Side-chain swaps in a nanobody modelled against a SnoaL-like domain protein

The target is a SnoaL-like domain protein from Microbacteriaceae, with this sequence: MATTETYDIYDAATVPPVVAQYMVAQGDGTDPETIAQAFTSDAHVNDEGIDYNGEDGVRAWLNKTVGESTYTTTLTGQRQDGPDKWTVIAHLEGDFPGGVVDLPFRFTLRGDKIAKLIIAF

The starting nanobody, a VHH, has this sequence: EVQLQASGGGLVQAGGSLRLSCAASRSISSFIGLGWYRQAPGKQRELVASIVGLDGIYYPDSVKGRFAISRDNAENTVYLQMNSLKPEDTAVYYCNTLTYRGGEFWGQGTQVTVSS

In silico complex, binder last:
């Protein structure tokens, strides 16, 4: 069993519901427009170094990325970084050198919605 | 899409050093894989160095201790420092990147020739 010293073991029941719901919906065939409702109207996403801002930006990002699955993904870690800030660790396995990598998803929430999501190491 | 430009190859005597550069057309800070490969005439392309995630560095035994991969995220550039070069290191060297969404991008190669 491998755990990181900086994260708790992931448990969907203990992270904010919108975070758990997003992490499942992005890969399970959920319609991008439905997923977009989890984000605030002024949300900011950074994914692969690209910024997507506001309703139009988030929708464009979701239409581009939802349902894409090239690697096996397991959610293995979580950490609350502040009152409204959460990190979830996606453990990716695939056909690349090393075969495994841990990718952080960093959320900033406003109420029950995602105001900011940064997907980066 | 990512465009990659490899440079820094050339002719060098055995025991010498070269530093290869691979400039990317956009940010490399979130790529899951950054790598250098080489291919000599008549041989299969082989990995010579990689960075996986933030700090997962790998080298095959044939170059371990002689080659060092690094990156400069501010300059969107990946480097390969090659020391103690041998004639068997002669090849065309290619850089590549992998995104976590499965994109794989390759640069044009740069020739390295090591003379005895």
């Amino acid at each position: 069993m491998a755990t990181t010293e900086t994260y708790d073991i992931y448990d969907a029941a203990t992270v904010p519901p919108v975070v758990a719901q997003y992490m499942v919906a992005q890969g399970d065939g959920t319609d991008p427009e439905t997923i977009a409702q989890a984000f605030t109207s002024d949300a900011h996403v950074n994914d692969e170094g690209i910024d997507y801002n506001g309703e139009d930006g988030v929708r464009a990002w979701l239409n581009k990325t939802v349902g894409e699955s090239t690697y096996t993904t397991t959610l293995t870690g979580q950490r609350q970084d502040g009152p409204d800030k959460w990190t979830v660790i996606a453990h990716l396995e695939g056909d690349f050198p090393g075969g495994v990598v841990d990718l952080p998803f960093r959320f900033t929430l406003r109420g029950d919605k995602i105001a900011k999501l940064i997907i980066a190491f | 899409e990512v465009q990659l430009q490899a440079s820094g190859g050339g002719l060098v005597q055995a025991g010498g050093s070269l530093r290869l550069s691979c400039a990317a057309s956009r940010s490399i800070s979130s790529f899951i894989g950054l790598g250098w490969y080489r291919q000599a005439p008549g041989k299969q392309r082989e990995l010579v160095a990689s960075i996986v995630g933030l700090d997962g560095i790998y080298y095959p035994d044939s170059v371990k201790g002689r080659f060092a991969i690094s990156r400069d995220n501010a300059e969107n550039t990946v480097y390969l420092q090659m020391n103690s070069l041998k004639p068997e290191d002669t090849a065309v060297y290619y850089c590549n990147t992998l995104t976590y969404r499965g994109g794989e991008f390759w640069g044009q190669g740069t020739q390295v020739t090591v003379s005895s």

The site combines an acidic patch on the target, D47 and E48, with a largely hydrophobic surface that includes Y71, L92, F96, P97, V101, L103, I119 and F121. Nothing here is measured in a laboratory: the structures are computed, and so is the effect of every swap. Residues are numbered sequentially along each chain, without an antibody numbering scheme. Each step modifies the best design so far, called the baseline, and is compared with it.

The first step is L54N, in CDR2, where the leucine only grazes the target's F121. Predicted binding is essentially unchanged, and the baseline stays. The asparagine makes the same marginal contact, so neither side chain seems to contribute much in this setting.

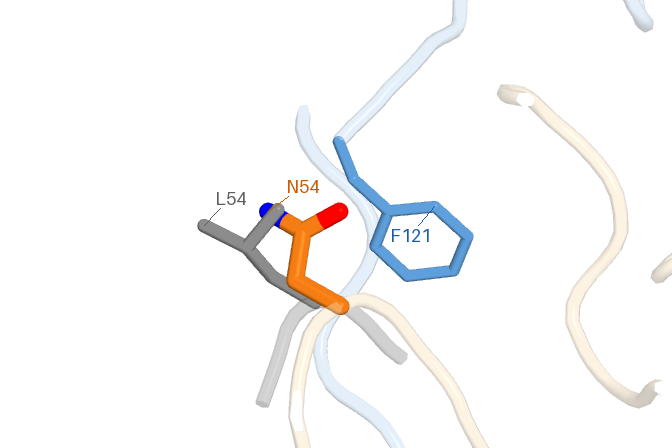
L54N beside target F121, with the old side chain in gray, the new one in orange and target residues in blue. Dashes in these pictures mark polar contacts in a single prediction; the text follows the consensus of the predictions, so the two can differ.

Step 2 combines S27R and F31M in CDR1 with G53M in CDR2. The old residues lie at the fringe, S27 near target G49, F31 near F121, and G53 near V101 and F121. The set is predicted to weaken binding and is dropped. The model cannot place this nanobody reliably, leaving no contacts to interpret and no way to single out a swap.

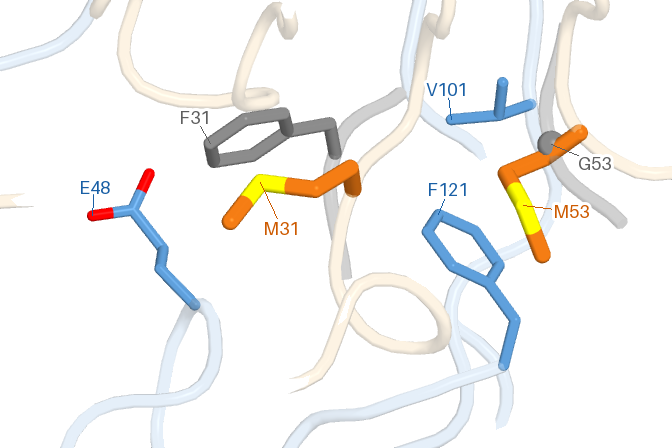
G53M and F31M, with target E48, V101 and F121.

Step 3 changes that lightly touching phenylalanine alone, with F31I. This too is predicted to weaken binding, again without a dependable bound structure. So faint a contact does not explain the loss; F31 may instead support the shape of CDR1, and it is retained.

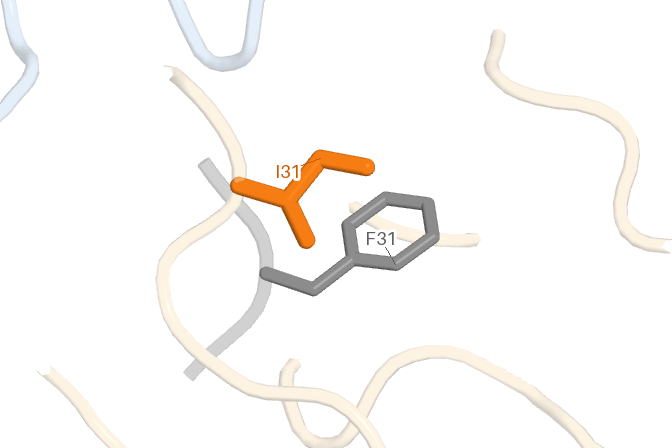
F31I, with no target residue close enough to be drawn.

Step 4 pairs S29N and G33Y in CDR1. S29 brushes target F121, while G33 has no persistent contact. The pair is predicted to strengthen binding and enters the baseline. N29 forms a backbone-to-backbone hydrogen bond with F121, and Y33 rests against target P97, which the binder's L47 and S50 release; binder V52 also leaves F96. An aromatic ring is a good partner for proline, although the two swaps cannot be credited separately.

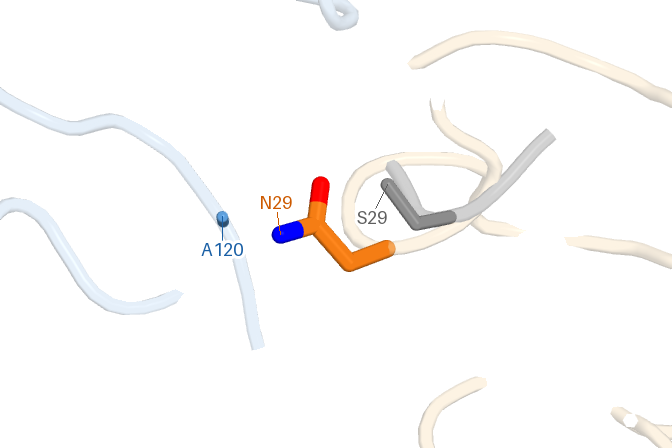
S29N, with target A120.

In step 5, S30R replaces a CDR1 serine that lies against target E48 and A120. The swap is predicted to weaken binding and is discarded. R30 hydrogen-bonds to the E48 backbone, but the binder's R26 loses its contacts with E48, including a salt bridge. Two arginines may crowd each other here despite the nearby negative charge.

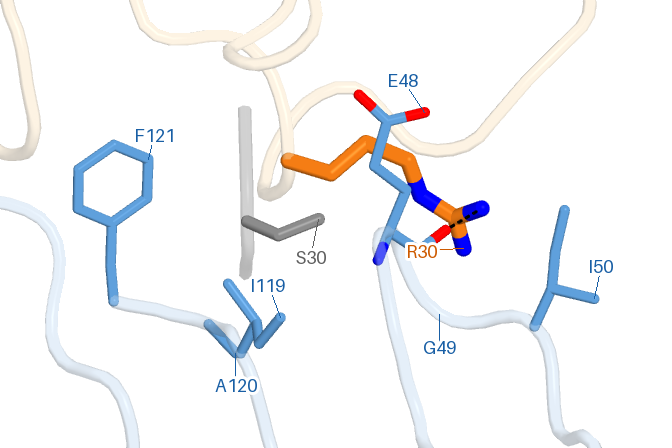
S30R, with target E48, G49, I50, I119, A120 and F121.

Step 6 makes R26K, G53Y and T99H, one in each CDR. R26 touches target I50 and holds E48 through a salt bridge and a hydrogen bond, G53 skirts V101 and F121, and T99 hydrogen-bonds to E48 and, through backbone, to Y71. Together they are predicted to weaken binding greatly, so the baseline stands. No trustworthy complex emerges. Rings at positions 53 and 99 might not fit, but neither is tested alone.

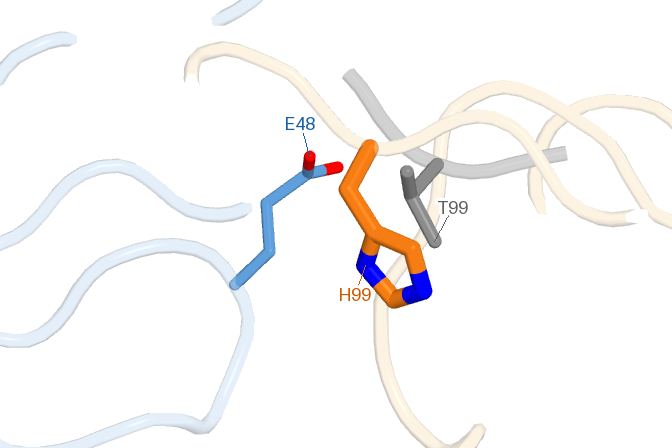
T99H, with target E48.

Step 7 couples R26K with N29L, replacing the arginine that contacts target E48 and I50 and the asparagine whose backbone bonds to F121. Predicted binding holds level, and neither swap is adopted. K26 keeps only I50, while L29 preserves the backbone bond, which needs no particular side chain. The R26 salt bridge thus looks dispensable here, suggesting that its loss is not the whole explanation for step 5.

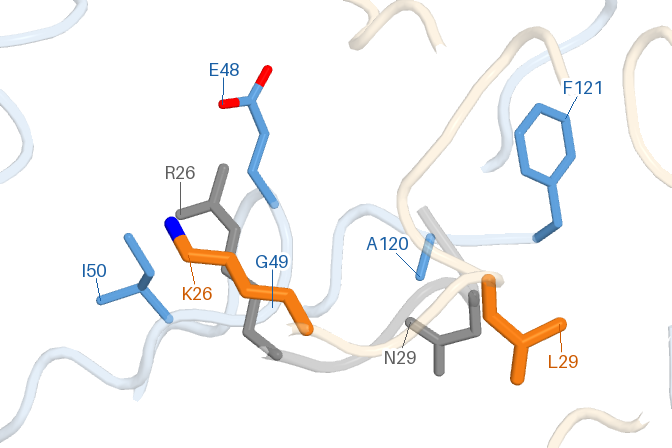
R26K and N29L, with target E48, G49, I50, A120 and F121.

Step 8 is I57L, at a CDR2 position with no lasting target contact. It makes no appreciable difference to predicted binding and is not kept. The leucine also stays clear of the target, consistent with a conservative change outside the interface.

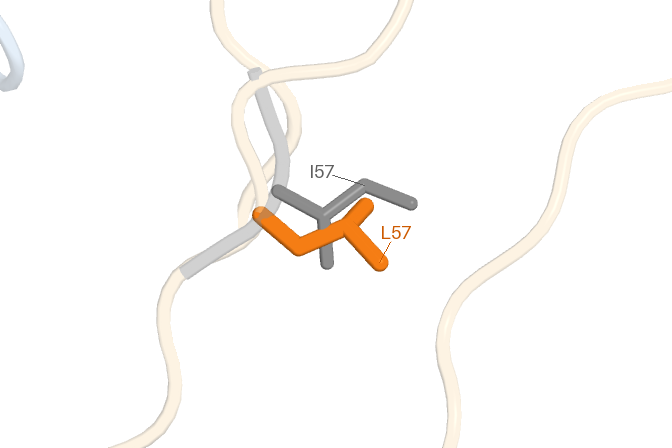
I57L, with no target residue near enough to be shown.

Step 9, Y100H, alters a CDR3 tyrosine that sits among target L92, L103, F105 and I119 and makes a backbone hydrogen bond to E48. Binding is predicted to stay about the same, and the tyrosine remains. H100 loses L92 and F105 but keeps L103, I119 and the E48 bond, adding hydrogen bonds to D47 and Y71. Polar contacts may offset the smaller ring's reduced hydrophobic reach.

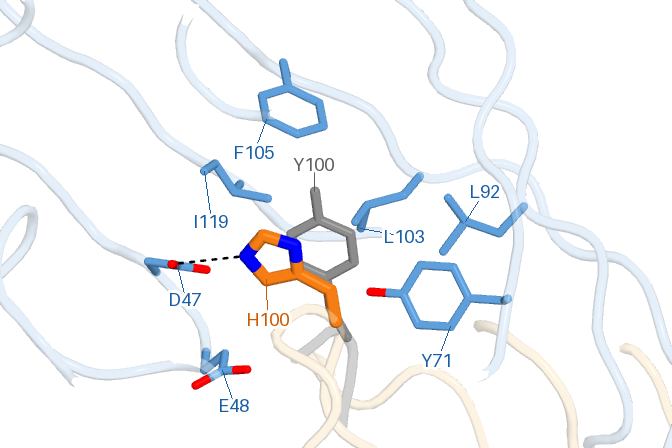
Y100H, with target D47, E48, Y71, L92, L103, F105 and I119.

Step 10 introduces L98W in CDR3, where the leucine contacts only target F96. The swap is predicted to strengthen binding substantially and is carried forward. W98 spreads across T70, Y71, D95 and F96, and the binder's Y33 now reaches F96 as well. The broad indole ring probably covers loop surface that leucine leaves exposed, outweighing losses such as the bond between binder N29 and target F121.

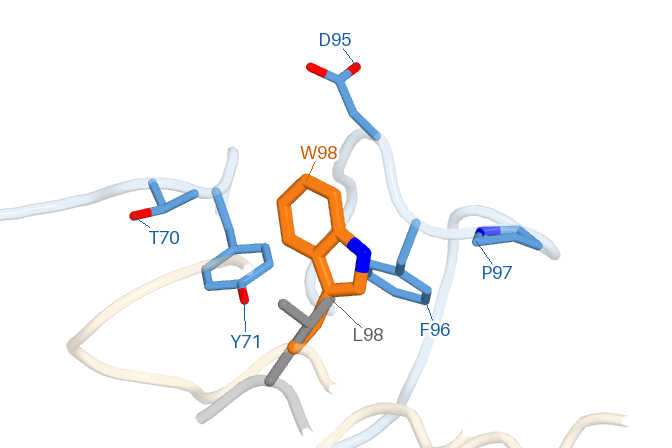
L98W, with target T70, Y71, D95, F96 and P97.

In step 11, I32V shortens a CDR1 side chain nestled among target Y71, F96, V101 and F121. It is predicted to weaken binding sharply and is set aside. V32 retains only F96 and V101, while the binder's W98 loses Y71 and its V52 loses V101. In this background, removing one methyl group appears to loosen the surrounding hydrophobic cluster.

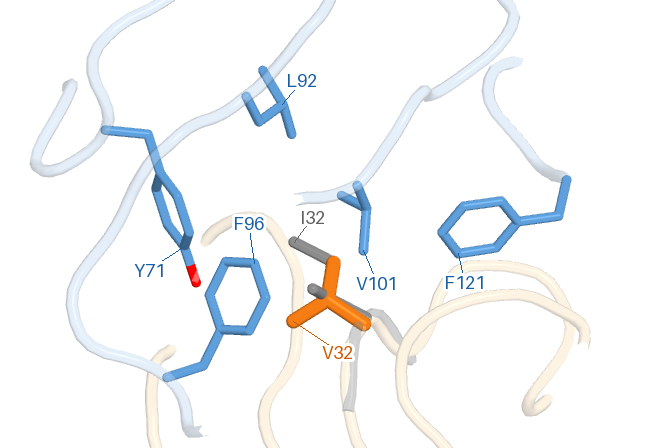
I32V, with target Y71, L92, F96, V101 and F121.

Step 12 combines I32V with V52N and L54N in CDR2. Beforehand, I32 touches target Y71, F96, V101 and F121, V52 touches V101, and L54 touches F121. The trio is predicted to strengthen binding and becomes the baseline. V32 now keeps all the isoleucine's partners, and N52 only skims V100 and V101. N54 lies against V101 and D102 and hydrogen-bonds to the D102 backbone. CDR2 may settle against this strand in a way that lets valine fit. Since I32V alone is unfavorable and L54N alone is neutral in an earlier baseline, context evidently matters, though the share due to V52N is unknown.

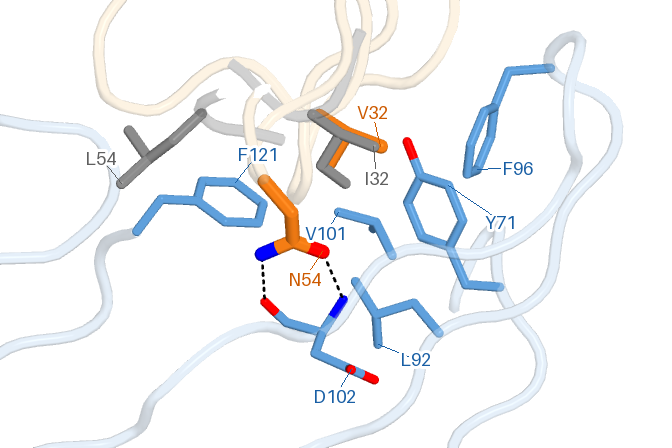
I32V and L54N, with target Y71, L92, F96, V101, D102 and F121.

Step 13 makes N54L and W98A. N54 engages target V101 and D102, and W98 covers T70, Y71, D95 and F96. The prediction is much weaker binding, and both are rejected. L54 returns to F121 without the D102 bond, A98 reaches only P97, and the binder's V32 and Y33 lose Y71 and F96, respectively. Either swap, or both, could be responsible.

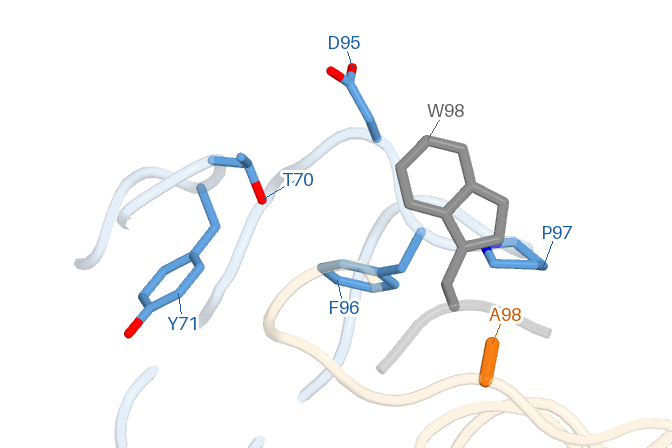
W98A, with target T70, Y71, D95, F96 and P97.

Step 14 joins G56I, at a CDR2 glycine with no regular target contact, to W98Q, which replaces the same loop-covering tryptophan. Predicted binding is about equal to that of the baseline, which is retained. I56 stays off the target, and Q98, like alanine, touches only P97, while binder T99 gains a hydrogen bond to E48. The contacts do not readily explain this tolerance. It suggests that tryptophan is not indispensable here and that losing N54 may matter in step 13, although G56I could be compensating.

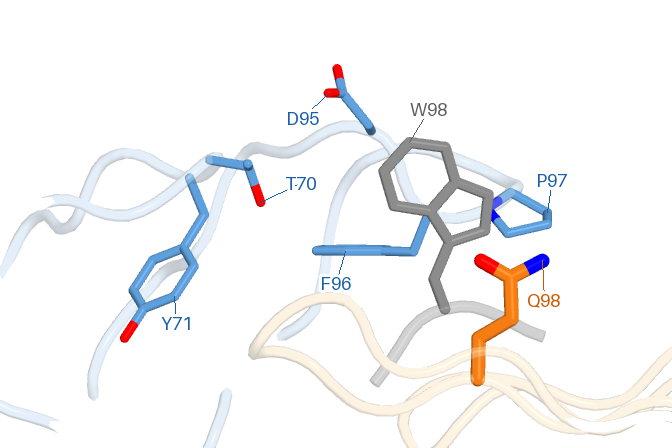
W98Q, with target T70, Y71, D95, F96 and P97.

Step 15 comprises N54I and Y100V. N54 bonds to the target's D102 backbone, and Y100 contacts E48, Y71, L92, L103, F105 and I119. The pair is predicted to weaken binding severely and is not taken up. I54 touches only F121, and V100 keeps just L92 and the backbone bond to E48. Isoleucine has no side-chain hydrogen-bonding group, and valine is probably too short to fill the space a ring occupies, but their effects are not separated.

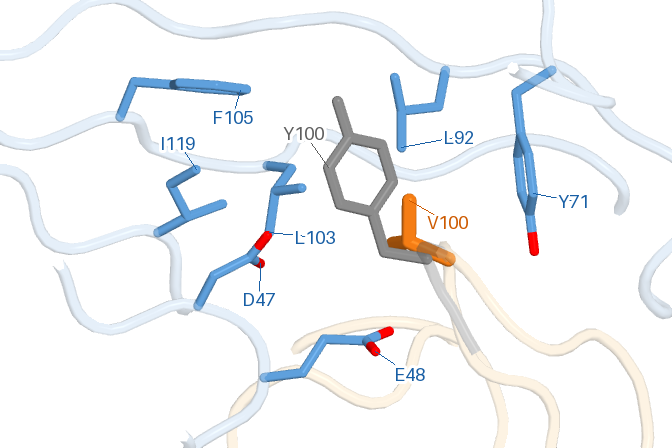
Y100V, with target D47, E48, Y71, L92, L103, F105 and I119.

Step 16 applies S30V, N52F and Y100V. S30 rests on target E48, N52 is at the edge of V100 and V101, and Y100 fills its hydrophobic pocket beside E48. Binding is predicted to weaken greatly, leaving the baseline in place. The nanobody shifts on the target: V30 still meets E48, F52 contacts P97, and the binder's V100 moves to F96, V101 and F121, while V32 loses Y71 and V101. Losing the ring at position 100 is a plausible cause, though either other swap may contribute.

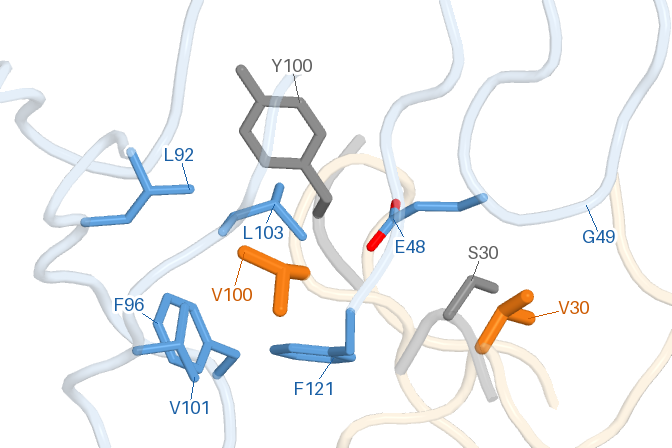
Y100V and S30V, with target E48, G49, L92, F96, V101, L103 and F121.

The best design overall is that of step 12, carrying S29N, I32V, G33Y, V52N, L54N and L98W. It has a confidently modelled interface and is predicted to bind far more strongly than the starting nanobody. Its sequence is: EVQLQASGGGLVQAGGSLRLSCAASRSINSFVYLGWYRQAPGKQRELVASINGNDGIYYPDSVKGRFAISRDNAENTVYLQMNSLKPEDTAVYYCNTWTYRGGEFWGQGTQVTVSS

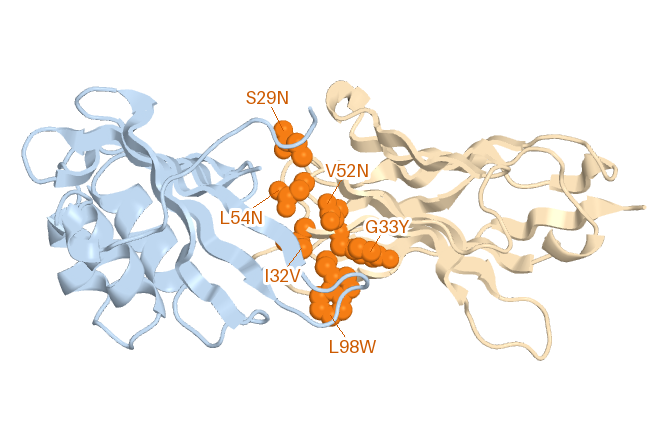
The whole final complex, with the target in pale blue, the binder in pale orange and side chains that differ from the start as orange spheres.

For this target, the predictions favor hydrophobic coverage bordered by polar contacts. Binder position 100 suits a ring, tyrosine or histidine, directed toward target L103 and I119. Tryptophan at 98 gives the clearest single gain, across T70, Y71, D95 and F96, although glutamine is tolerated alongside G56I. Y33 covers F96 and P97, and position 32 needs an aliphatic side chain that reaches Y71, F96, V101 and F121, with valine favored only in the company of N52 and N54. At the border, N54 bonds to the D102 backbone, binder T99 bonds to Y71, and binder R101 forms a salt bridge with D47; R26 pairs with E48 but appears more replaceable.

The predictions argue against arginine at 30, isoleucine at 31 and I32V on its own. Less certainly, because these changes come only in combinations, they also disfavor valine at 100, a return to an aliphatic residue at 54 and bulky replacements for G53.